The starting design is an antibody Fv that sits against the helices of a bacterial four-helix bundle protein, with CDR-L3 at the centre of the contact and CDR-H2 and CDR-H3 alongside. All structures and outcomes described here come from computation, not from experiment.

Target sequence: MRTEKSIVYKKAFDFSVRIVNLHKYLSDEKREYTLGKQVLRSGTSIGANIREGLEGQSRKDFVAKLSIALKEAAETEYWLELLNATEILEERIAKSLLTDVKEIIEILNSIIKTTRNSVDSK

Starting design: VH: QVELVQSGAEVKKPGESLKISCKGSGYTFTDYYIGWVRQAPGKGLEWMGIIDPEDSSTRYSPSFQGQVTISADKSISTAYLQWSSLKASDTAMYYCARAVYESYNWYFDYWGQGTLVTVSS VL: DIALTQPASVSGSPGQSITISCTGTSSGIGGSGQFSWYQQHPGKAPKLMIYEVKKASSGVSNRFSGSKSGNTASLTISGLQAEDEADYYCSSLDQLLKELVFGGGTKLTVL

Predicted structure:
């Protein structure tokens, strides 16, 4: 069964793979090590926090972890925009990655909103 | 048995529109992506783009962005490739294929028979 | 940002083994590290032969094998037969751009 939770985790993991490749590109081709580390940490943390939320035992823990994932996604968006604005990262690559992270942000917002509005019981 | 059946060959003039189809059967259509691949006469395979039939999200090769429209109607298990204004250089064989995403790669496990599009004055 | 380079042609005699190479031009940068191989006979649709570098697709003879070293994937056909004469394409996903790439293709001739 496809749910928003399983969909967003799969998308976040796929995005993390792309971010690992971005880090390699920034290091090997652009010799950018400082901003590359920042985007690696934030970009890969999105999926990690979603995974932690899915393993949690309470709705409050779940919302807290997904809220952290949302913050990491926003930070990743910032780094991608900065890398493009400074011409370190090409527009075509930045736009492709930004499209994916914005989709993850939309899904996370939807899940958090639904979970807060729900009267779920154990 | 998984099968992708494409619409028949087309002979067109430059400037005309065209929509070709790819119907999937033998599997749950919305569980897999559909890719489109072009092969000009005597040339190699070119990836054009891919669609998720569940939500119609698409990703295009840069060479084809803005040149074609990829769409799907999941209610009839059919994907489409569409041109608004054909050019002679669009003469090619066009394949649809079912896409699997595993190990962080796309691969096409089943292919349609192809649709030959000929554009000439 | 990968381009996949294949030799234009390869030939062999029946019973021999031949290898077709597929090399990424950007030394793995942006590449998935995973490769697939397709066989295409004249006038026919491509057929998936190998996926995930070395896994044979359903119904594919064990004479076909795949491998990888660095950015170079290889398709090896042992016990070459006349029906193996076809065009062979490698493919990989550029993870940096999320774009699928095909190699230029290799024509295999069986002498």
């Amino acid at each position: 069964m496809r749910t928003e939770k399983s969909i967003v985790y799969k998308k976040a993991f796929d995005f993390s793979v792309r971010i690992v490749n971005l880090h390699k590109y920034l290091s090997d081709e652009k010799r950018e090590y400082t901003l590359g580390k920042q985007v690696l940490r934030s970009g890969t943390s999105i999926g990690a926090n979603i995974r932690e939320g899915l393993e949690g035992q309470s709705r409050k823990d779940f919302v807290a972890k997904l809220s952290i994932a949302l913050k990491e996604a926003a930070e990743t968006e910032y780094w991608l925009e900065l890398l493009n604005a400074t011409e370190i990262l090409e527009e075509r690559i930045a736009k492709s990655l930004l499209t994916d992270v914005k989709e993850i942000i939309e899904i996370l917002n939807s899940i958090i909103k639904t979970t807060r509005n729900s009267v779920d019981s154990k | 048995q998984v099968e992708l059946v494409q619409s028949g060959a087309e002979v067109k003039k430059p400037g005309e529109s065209l929509k070709i189809s790819c119907k999937g059967s033998g599997y749950t259509f919305t569980d897999y992506y559909i890719g489109w691949v072009r092969q000009a006469p005597g040339k190699g395979l070119e990836w054009m783009g891919i669609i998720d039939p569940e939500d119609s999200s698409t990703r295009y090769s840069p060479s084809f962005q803005g040149q074609v429209t990829i769409s799907a109607d999941k209610s009839i298990s059919t994907a489409y490739l569409q041109w608004s204004s054909l050019k002679a250089s669009d003469t090619a064989m066009y394949y649809c294929a079912r896409a699997v995403y595993e190990s962080y790669n796309w691969y096409f496990d089943y292919w349609g028979q192809g649709t030959l599009v000929t554009v000439s004055s | 940002d990968i381009a996949l380079t294949q030799p234009a042609s390869v030939s062999g005699s029946p019973g021999q083994s031949i290898t077709i190479s597929c090399t990424g031009t950007s030394s793995g940068i942006g590449g998935s590290g995973q490769f697939s191989w397709y066989q295409q006979h004249p006038g026919k649709a491509p057929k998936l032969m190998i996926y995930e570098v070395k896994k044979a697709s359903s119904g594919v003879s064990n004479r076909f094998s795949g491998s990888k070293s660095g950015n170079t994937a290889s398709l090896t056909i042992s016990g070459l037969q006349a029906e193996d004469e076809a065009d062979y394409y490698c493919s990989s996903l550029d993870q940096l751009l999320k774009e699928l790439v095909f190699g230029g293709g290799t024509k295999l001739t069986v002498l």

Numbering is sequential along each chain, and binder residues are marked VH or VL. In CDR-L3, VL Q95 lies against target V17 and N21, VL L96 against target L22, Y25 and I93, and VL L97 against target R92 and I93. The loop's backbone hydrogen-bonds to target R18 and S96. Salt bridges join VL K98 and VH R59 to target D100, and VL E99 to target R92. In CDR-H3, VH Y101 hydrogen-bonds to target D14, and VH Y104 rests on target V17. This design is the first reference, and any mutant that outranks the reference replaces it.

## Mutant 1: VL G31S

VL G31S ranks about level with the reference and is not kept. The CDR-L1 glycine only grazes target N21, and the serine brushes target N21 and K24. Its hydroxyl finds no steady partner, which probably explains the lack of effect.

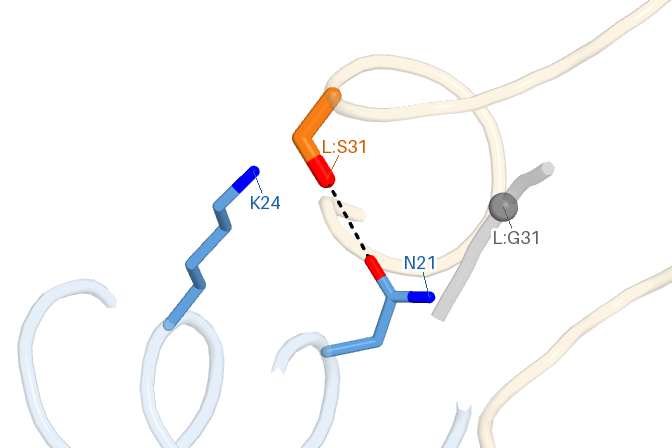
VL G31S near target N21 and K24, with the old binder overlaid on the new pose, the old residue in gray, the new side chain in orange and target residues in blue. These views use one predicted model apiece and draw its polar contacts as dashes; the description keeps to bonds found in a majority of the models.

## Mutant 2: VL K98E

VL K98E scores far below the reference and is discarded. The lysine lies against target R18 and forms a salt bridge with target D100. The mutant cannot be placed reliably on the target, so its contacts are unknown. A likely cause is that the charge reversal turns attraction to target D100 into repulsion.

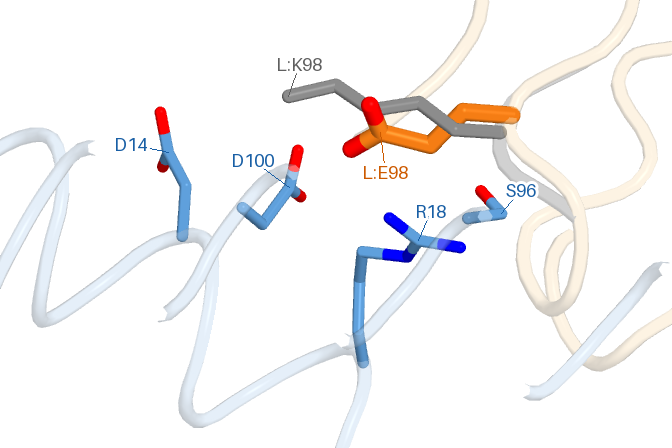
VL K98E with target D14, R18, S96 and D100.

## Mutant 3: VH R59Y + VL L96M

VH R59Y + VL L96M ranks far worse, and the reference stands. VH R59 in CDR-H2 hydrogen-bonds to target S96 and pairs with target D100, while VL L96 covers the hydrophobic patch of target L22, Y25 and I93. No dependable pose emerges for the mutant. Tyrosine removes a charge and methionine replaces a branched side chain with a more flexible one, but this mutant alone cannot separate their effects.

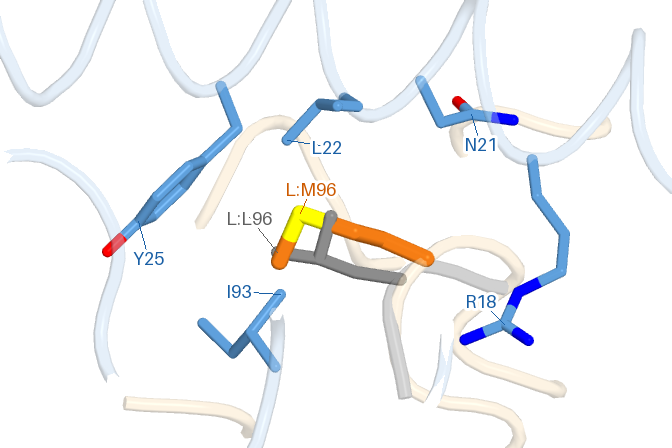
VL L96M with target R18, N21, L22, Y25 and I93.

## Mutant 4: VH R59Y

On its own, VH R59Y scores below the reference and is not kept. The arginine's bonds to target S96 and D100 give way to glancing contacts with target K11, D100 and E103, suggesting that a neutral ring suits this polar site poorly. The drop is smaller than in mutant 3, so VL L96M appears to add a cost, at least alongside this tyrosine.

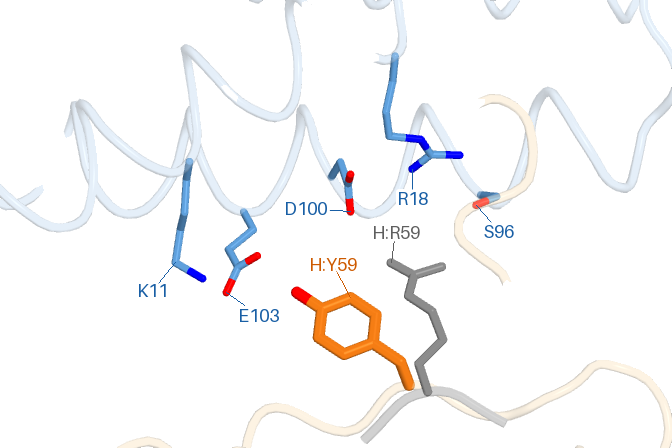
VH R59Y with target K11, R18, S96, D100 and E103.

## Mutant 5: VL Q95S

VL Q95S ranks worse and is set aside. The glutamine packs against target V17 and N21, and its backbone hydrogen-bonds to target R18. Serine makes only a hydrogen bond to target N21. It seems too short to cover the helix surface, and the new bond does not appear to compensate.

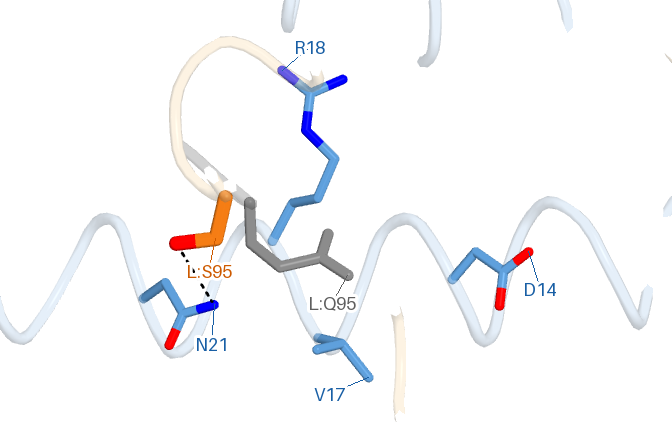
VL Q95S with target D14, V17, R18 and N21.

## Mutant 6: VL I29V

VL I29V scores above the reference and replaces it. Neither isoleucine nor valine at this CDR-L1 position touches the target consistently, so the contacts do not explain the gain. An indirect effect on how the loop settles is possible.

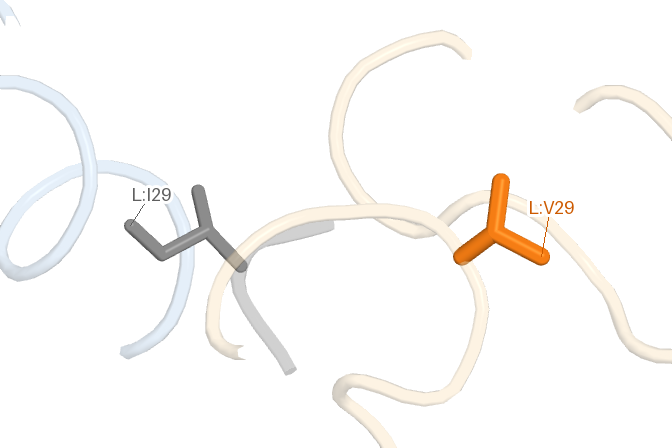
VL I29V, with the old binder overlaid on the new pose and no target residue near enough to be drawn.

## Mutant 7: VL Q95E

VL Q95E ranks far worse than the new reference and is dropped. The glutamine lies against target N21 and keeps its backbone bond to target R18, whereas the glutamate mutant has no reliable placement. The side chains are nearly the same size, so charge is the probable cause. A carboxylate may be costly to shield from water here, even with target R18 nearby.

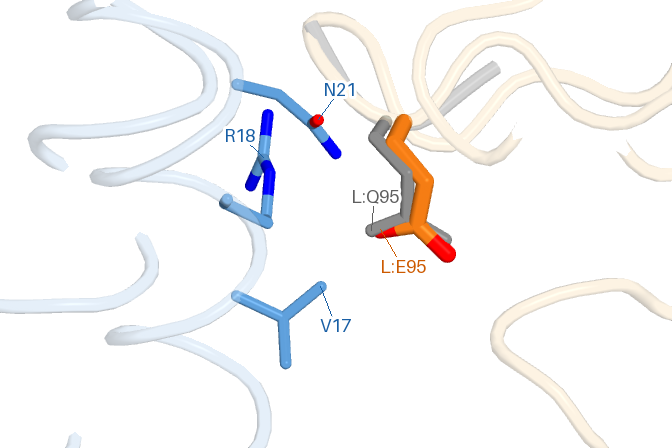
VL Q95E with target V17, R18 and N21.

## Mutant 8: VH R59Y + VL G31L

VH R59Y + VL G31L scores below the reference, and neither mutation is kept. In this reference VH R59 hydrogen-bonds to target S96, which the tyrosine merely skims. VL L31 makes only the marginal contact with target N21 that glycine makes. VL V29 gains packing against target Y25, but that apparently fails to offset the loss of the arginine, in line with mutant 4.

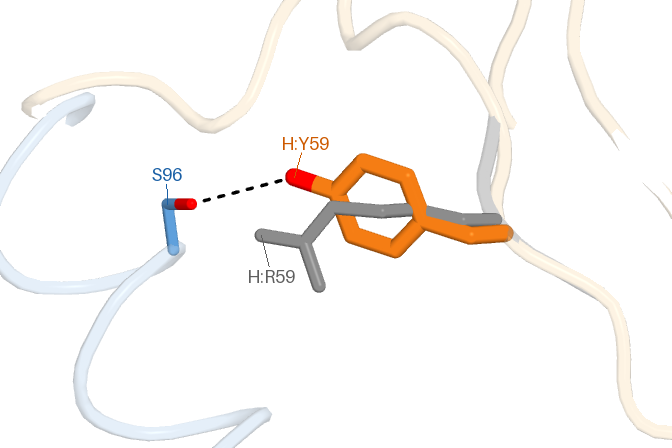
VH R59Y beside target S96, with the old binder overlaid on the new pose.

## Mutant 9: VH Y101D + VL Q95L

VH Y101D + VL Q95L ranks better and becomes the reference, with VL I29V carried along. In the outgoing reference, VH Y101 has only faint contact with target D14. The aspartate forms a salt bridge and a backbone hydrogen bond with target K10, although it sits near the like charge of target D14.

VL L95 preserves the glutamine's backbone bond to target R18 and its packing on target N21, so these contacts do not require an amide side chain. Elsewhere, VL V29 gains packing against target Y25, and VL K98 against target D100. Both the new charge pair and the more hydrophobic leucine may contribute, and neither mutation is tested alone.

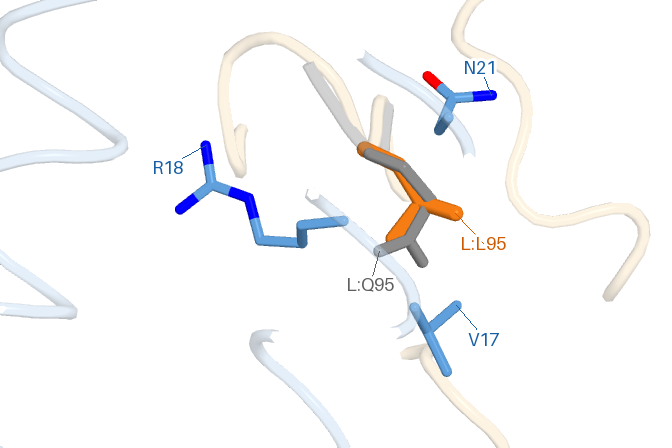
VL Q95L with target V17, R18 and N21.

## Mutant 10: VH Y104V + VL K98N

With VH Y104V + VL K98N, the design scores far below the reference, which stays in place. VH Y104 covers target F13 and V17, while the smaller valine scarcely reaches V17. VL N98 still lies against target R18 but lacks the lysine's packing and salt bridge with target D100. VH D101 also loses its backbone bond to target K10. Both CDR3 loops give up contacts, so the drop cannot be assigned to either mutation.

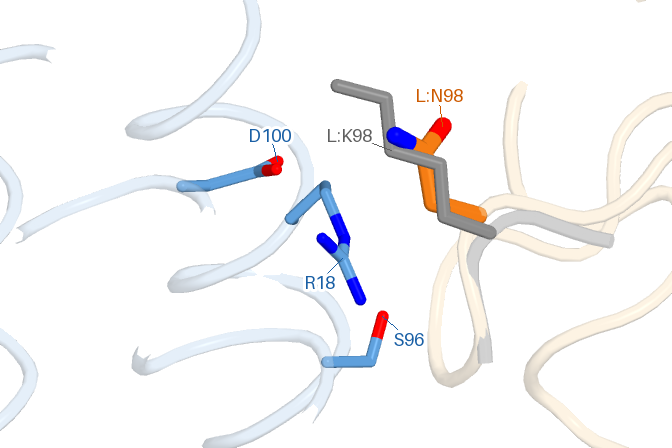
VL K98N with target R18, S96 and D100.

## Mutant 11: VH D31Q

VH D31Q leaves the ranking essentially unchanged and is not adopted. This CDR-H1 position exchanges a slight touch on target R2 for one on target M1. Neither side chain appears to hold the target's N-terminal loop firmly in these models.

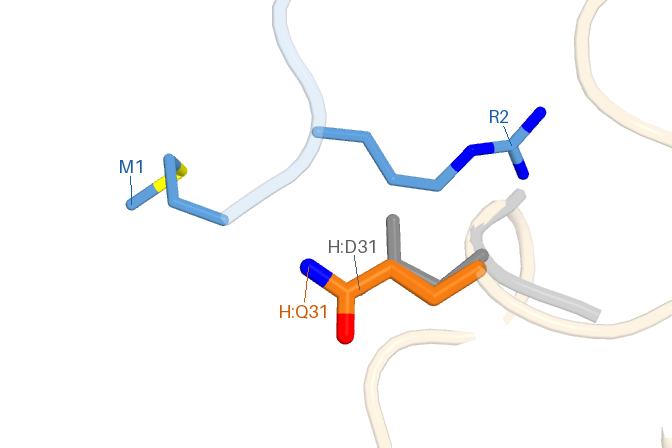
VH D31Q with target M1 and R2.

## Mutant 12: VL K98Y

VL K98Y ranks better and is carried forward in the new reference. The lysine pairs with target D100 but also presses its positive charge close to target R18. Tyrosine gives up the salt bridge and keeps the packing on R18. A neutral aromatic ring plausibly suits the arginine better, without bringing a negative charge toward target D100 as glutamate would.

Contacts shift elsewhere too. VH D31 gains a backbone-to-backbone hydrogen bond with target R2, VH Y32 packs against target M1, and VH D55 pairs with target K11. Meanwhile, VH R59 loses its hydrogen bond to target S96, VH D101 its backbone bond to target K10, and VH Y104 its packing on target F13. The gain may partly reflect this wider rearrangement.

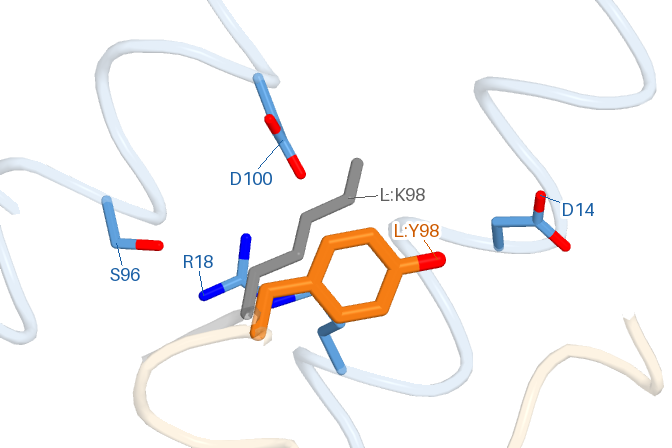
VL K98Y with target D14, R18, S96 and D100.

## Mutant 13: VH D101W

VH D101W scores far below the reference and is rejected. The aspartate's salt bridge with target K10 disappears, and tryptophan only brushes target D14. VH Y104 regains target F13, but VH D31 loses its backbone bond to target R2 and VH Y32 its packing on target M1. Pairing with target K10 seems to be worth more than relief from the like charge of D14, and the bulky ring may also displace the neighbouring loop.

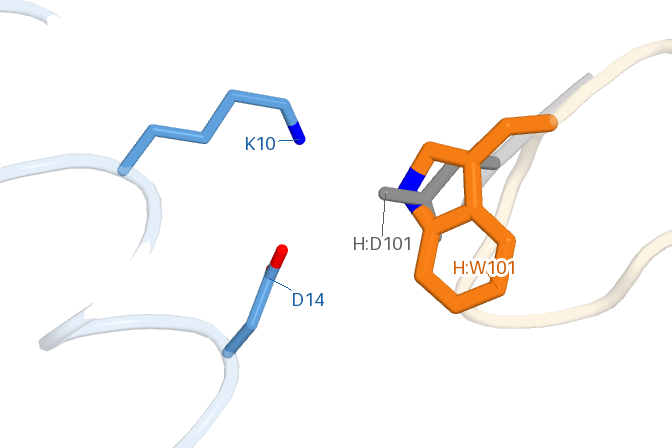
VH D101W with target K10 and D14.

## Mutant 14: VH Y104F

VH Y104F ranks far worse, so the tyrosine stays. Both rings pack against target V17, and the contacts offer no explanation for so large a drop. Because phenylalanine lacks only the hydroxyl, that group presumably matters, perhaps for the shape or solvation of CDR-H3. The valine in mutant 10 lacks it as well.

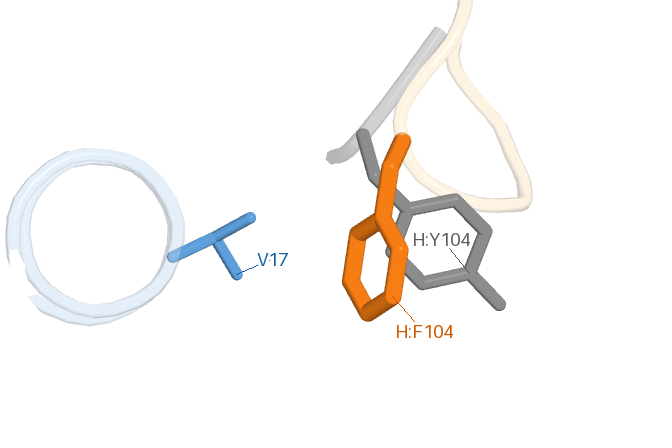
VH Y104F with target V17.

## Mutant 15: VL V53N + VL Y98K

VL V53N + VL Y98K scores below the reference and is not retained. VL position 53, in CDR-L2, has no lasting target contact as either valine or asparagine. The restored VL K98 recovers its salt bridge with target D100, along with the like-charge approach to target R18.

The VH contact changes of mutant 12 also reverse: those lost at target S96, K10 and F13 return, and those gained at target M1, R2 and K11 disappear. The result agrees with a preference for tyrosine at VL 98, although a contribution from VL V53N cannot be excluded.

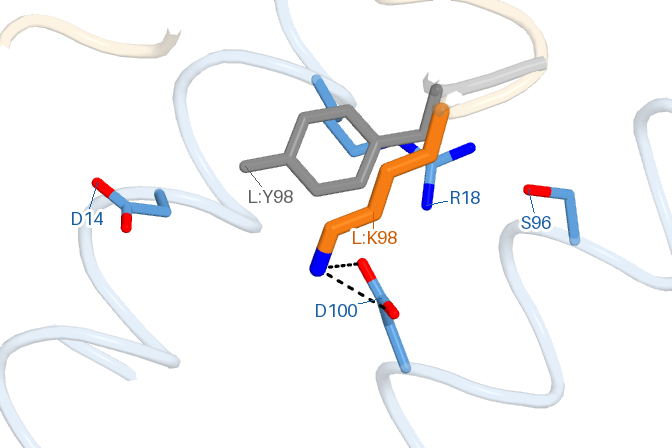
VL Y98K with target D14, R18, S96 and D100.

## Mutant 16: VH D52M + VH R59Q

VH D52M + VH R59Q ranks far worse and leaves the reference unchanged. In CDR-H2, VH D52 forms a salt bridge with target R2, and VH R59 with target D100. Neither neutral replacement holds a steady contact. The links from VH D31, Y32 and D55 to target R2, M1 and K11, respectively, are also lost. The charge pairs probably help to position this side of VH, but their separate contributions are unresolved.

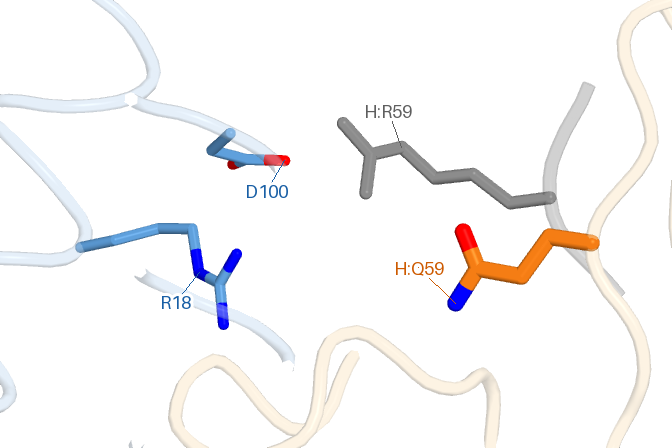
VH R59Q with target R18 and D100.

## The final design

The best design is mutant 12, which carries VH Y101D + VL I29V + VL Q95L + VL K98Y. It ranks far better than the starting design, and its interface is predicted with confidence.

Final design: VH: QVELVQSGAEVKKPGESLKISCKGSGYTFTDYYIGWVRQAPGKGLEWMGIIDPEDSSTRYSPSFQGQVTISADKSISTAYLQWSSLKASDTAMYYCARAVDESYNWYFDYWGQGTLVTVSS VL: DIALTQPASVSGSPGQSITISCTGTSSGVGGSGQFSWYQQHPGKAPKLMIYEVKKASSGVSNRFSGSKSGNTASLTISGLQAEDEADYYCSSLDLLLYELVFGGGTKLTVL

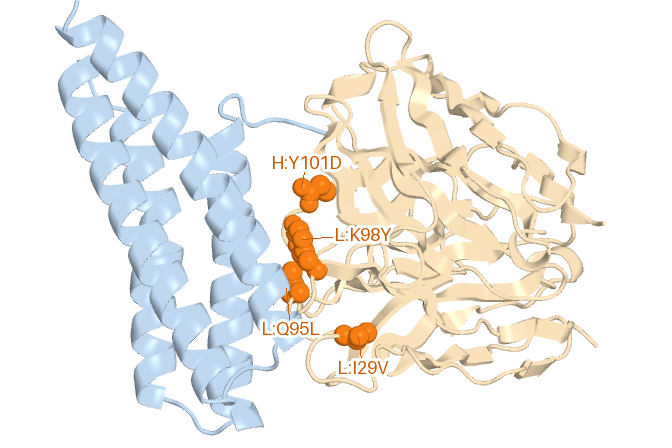
The whole final complex, with the target in pale blue, the binder in pale orange and the side chains that differ from the start as orange spheres.

## What this target wants from a binder

The predictions favor a largely hydrophobic CDR-L3 whose backbone hydrogen-bonds to target R18 and S96. Leucines at VL 96 and 97 cover the patch around target L22, Y25 and I93, with VL E99 pairing with target R92 beside it. VL 95 does best with an uncharged side chain long enough to pack on target V17 and N21, such as leucine or glutamine. At VL 98, tyrosine against target R18 is preferred to lysine, even at the cost of a salt bridge. Valine is favored over isoleucine at VL 29, for reasons the contacts leave open.

On VH, the predictions favor complementary charges: aspartates at 52, 55 and 101 facing target R2, K11 and K10, and arginine at 59 facing target D100. They also favor tyrosine, hydroxyl included, at VH 104 over target V17. In the final model, VH S103 meets target F13 and D14, and CDR-H1 holds target M1 and R2.

The single changes predicted to weaken binding are glutamate at VL 95 or 98, serine at VL 95, tyrosine at VH 59, tryptophan at VH 101 and phenylalanine at VH 104. Methionine at VL 96 or VH 52, glutamine at VH 59, valine at VH 104 and asparagine at VL 98 also call for caution, though each appears only in a double mutant.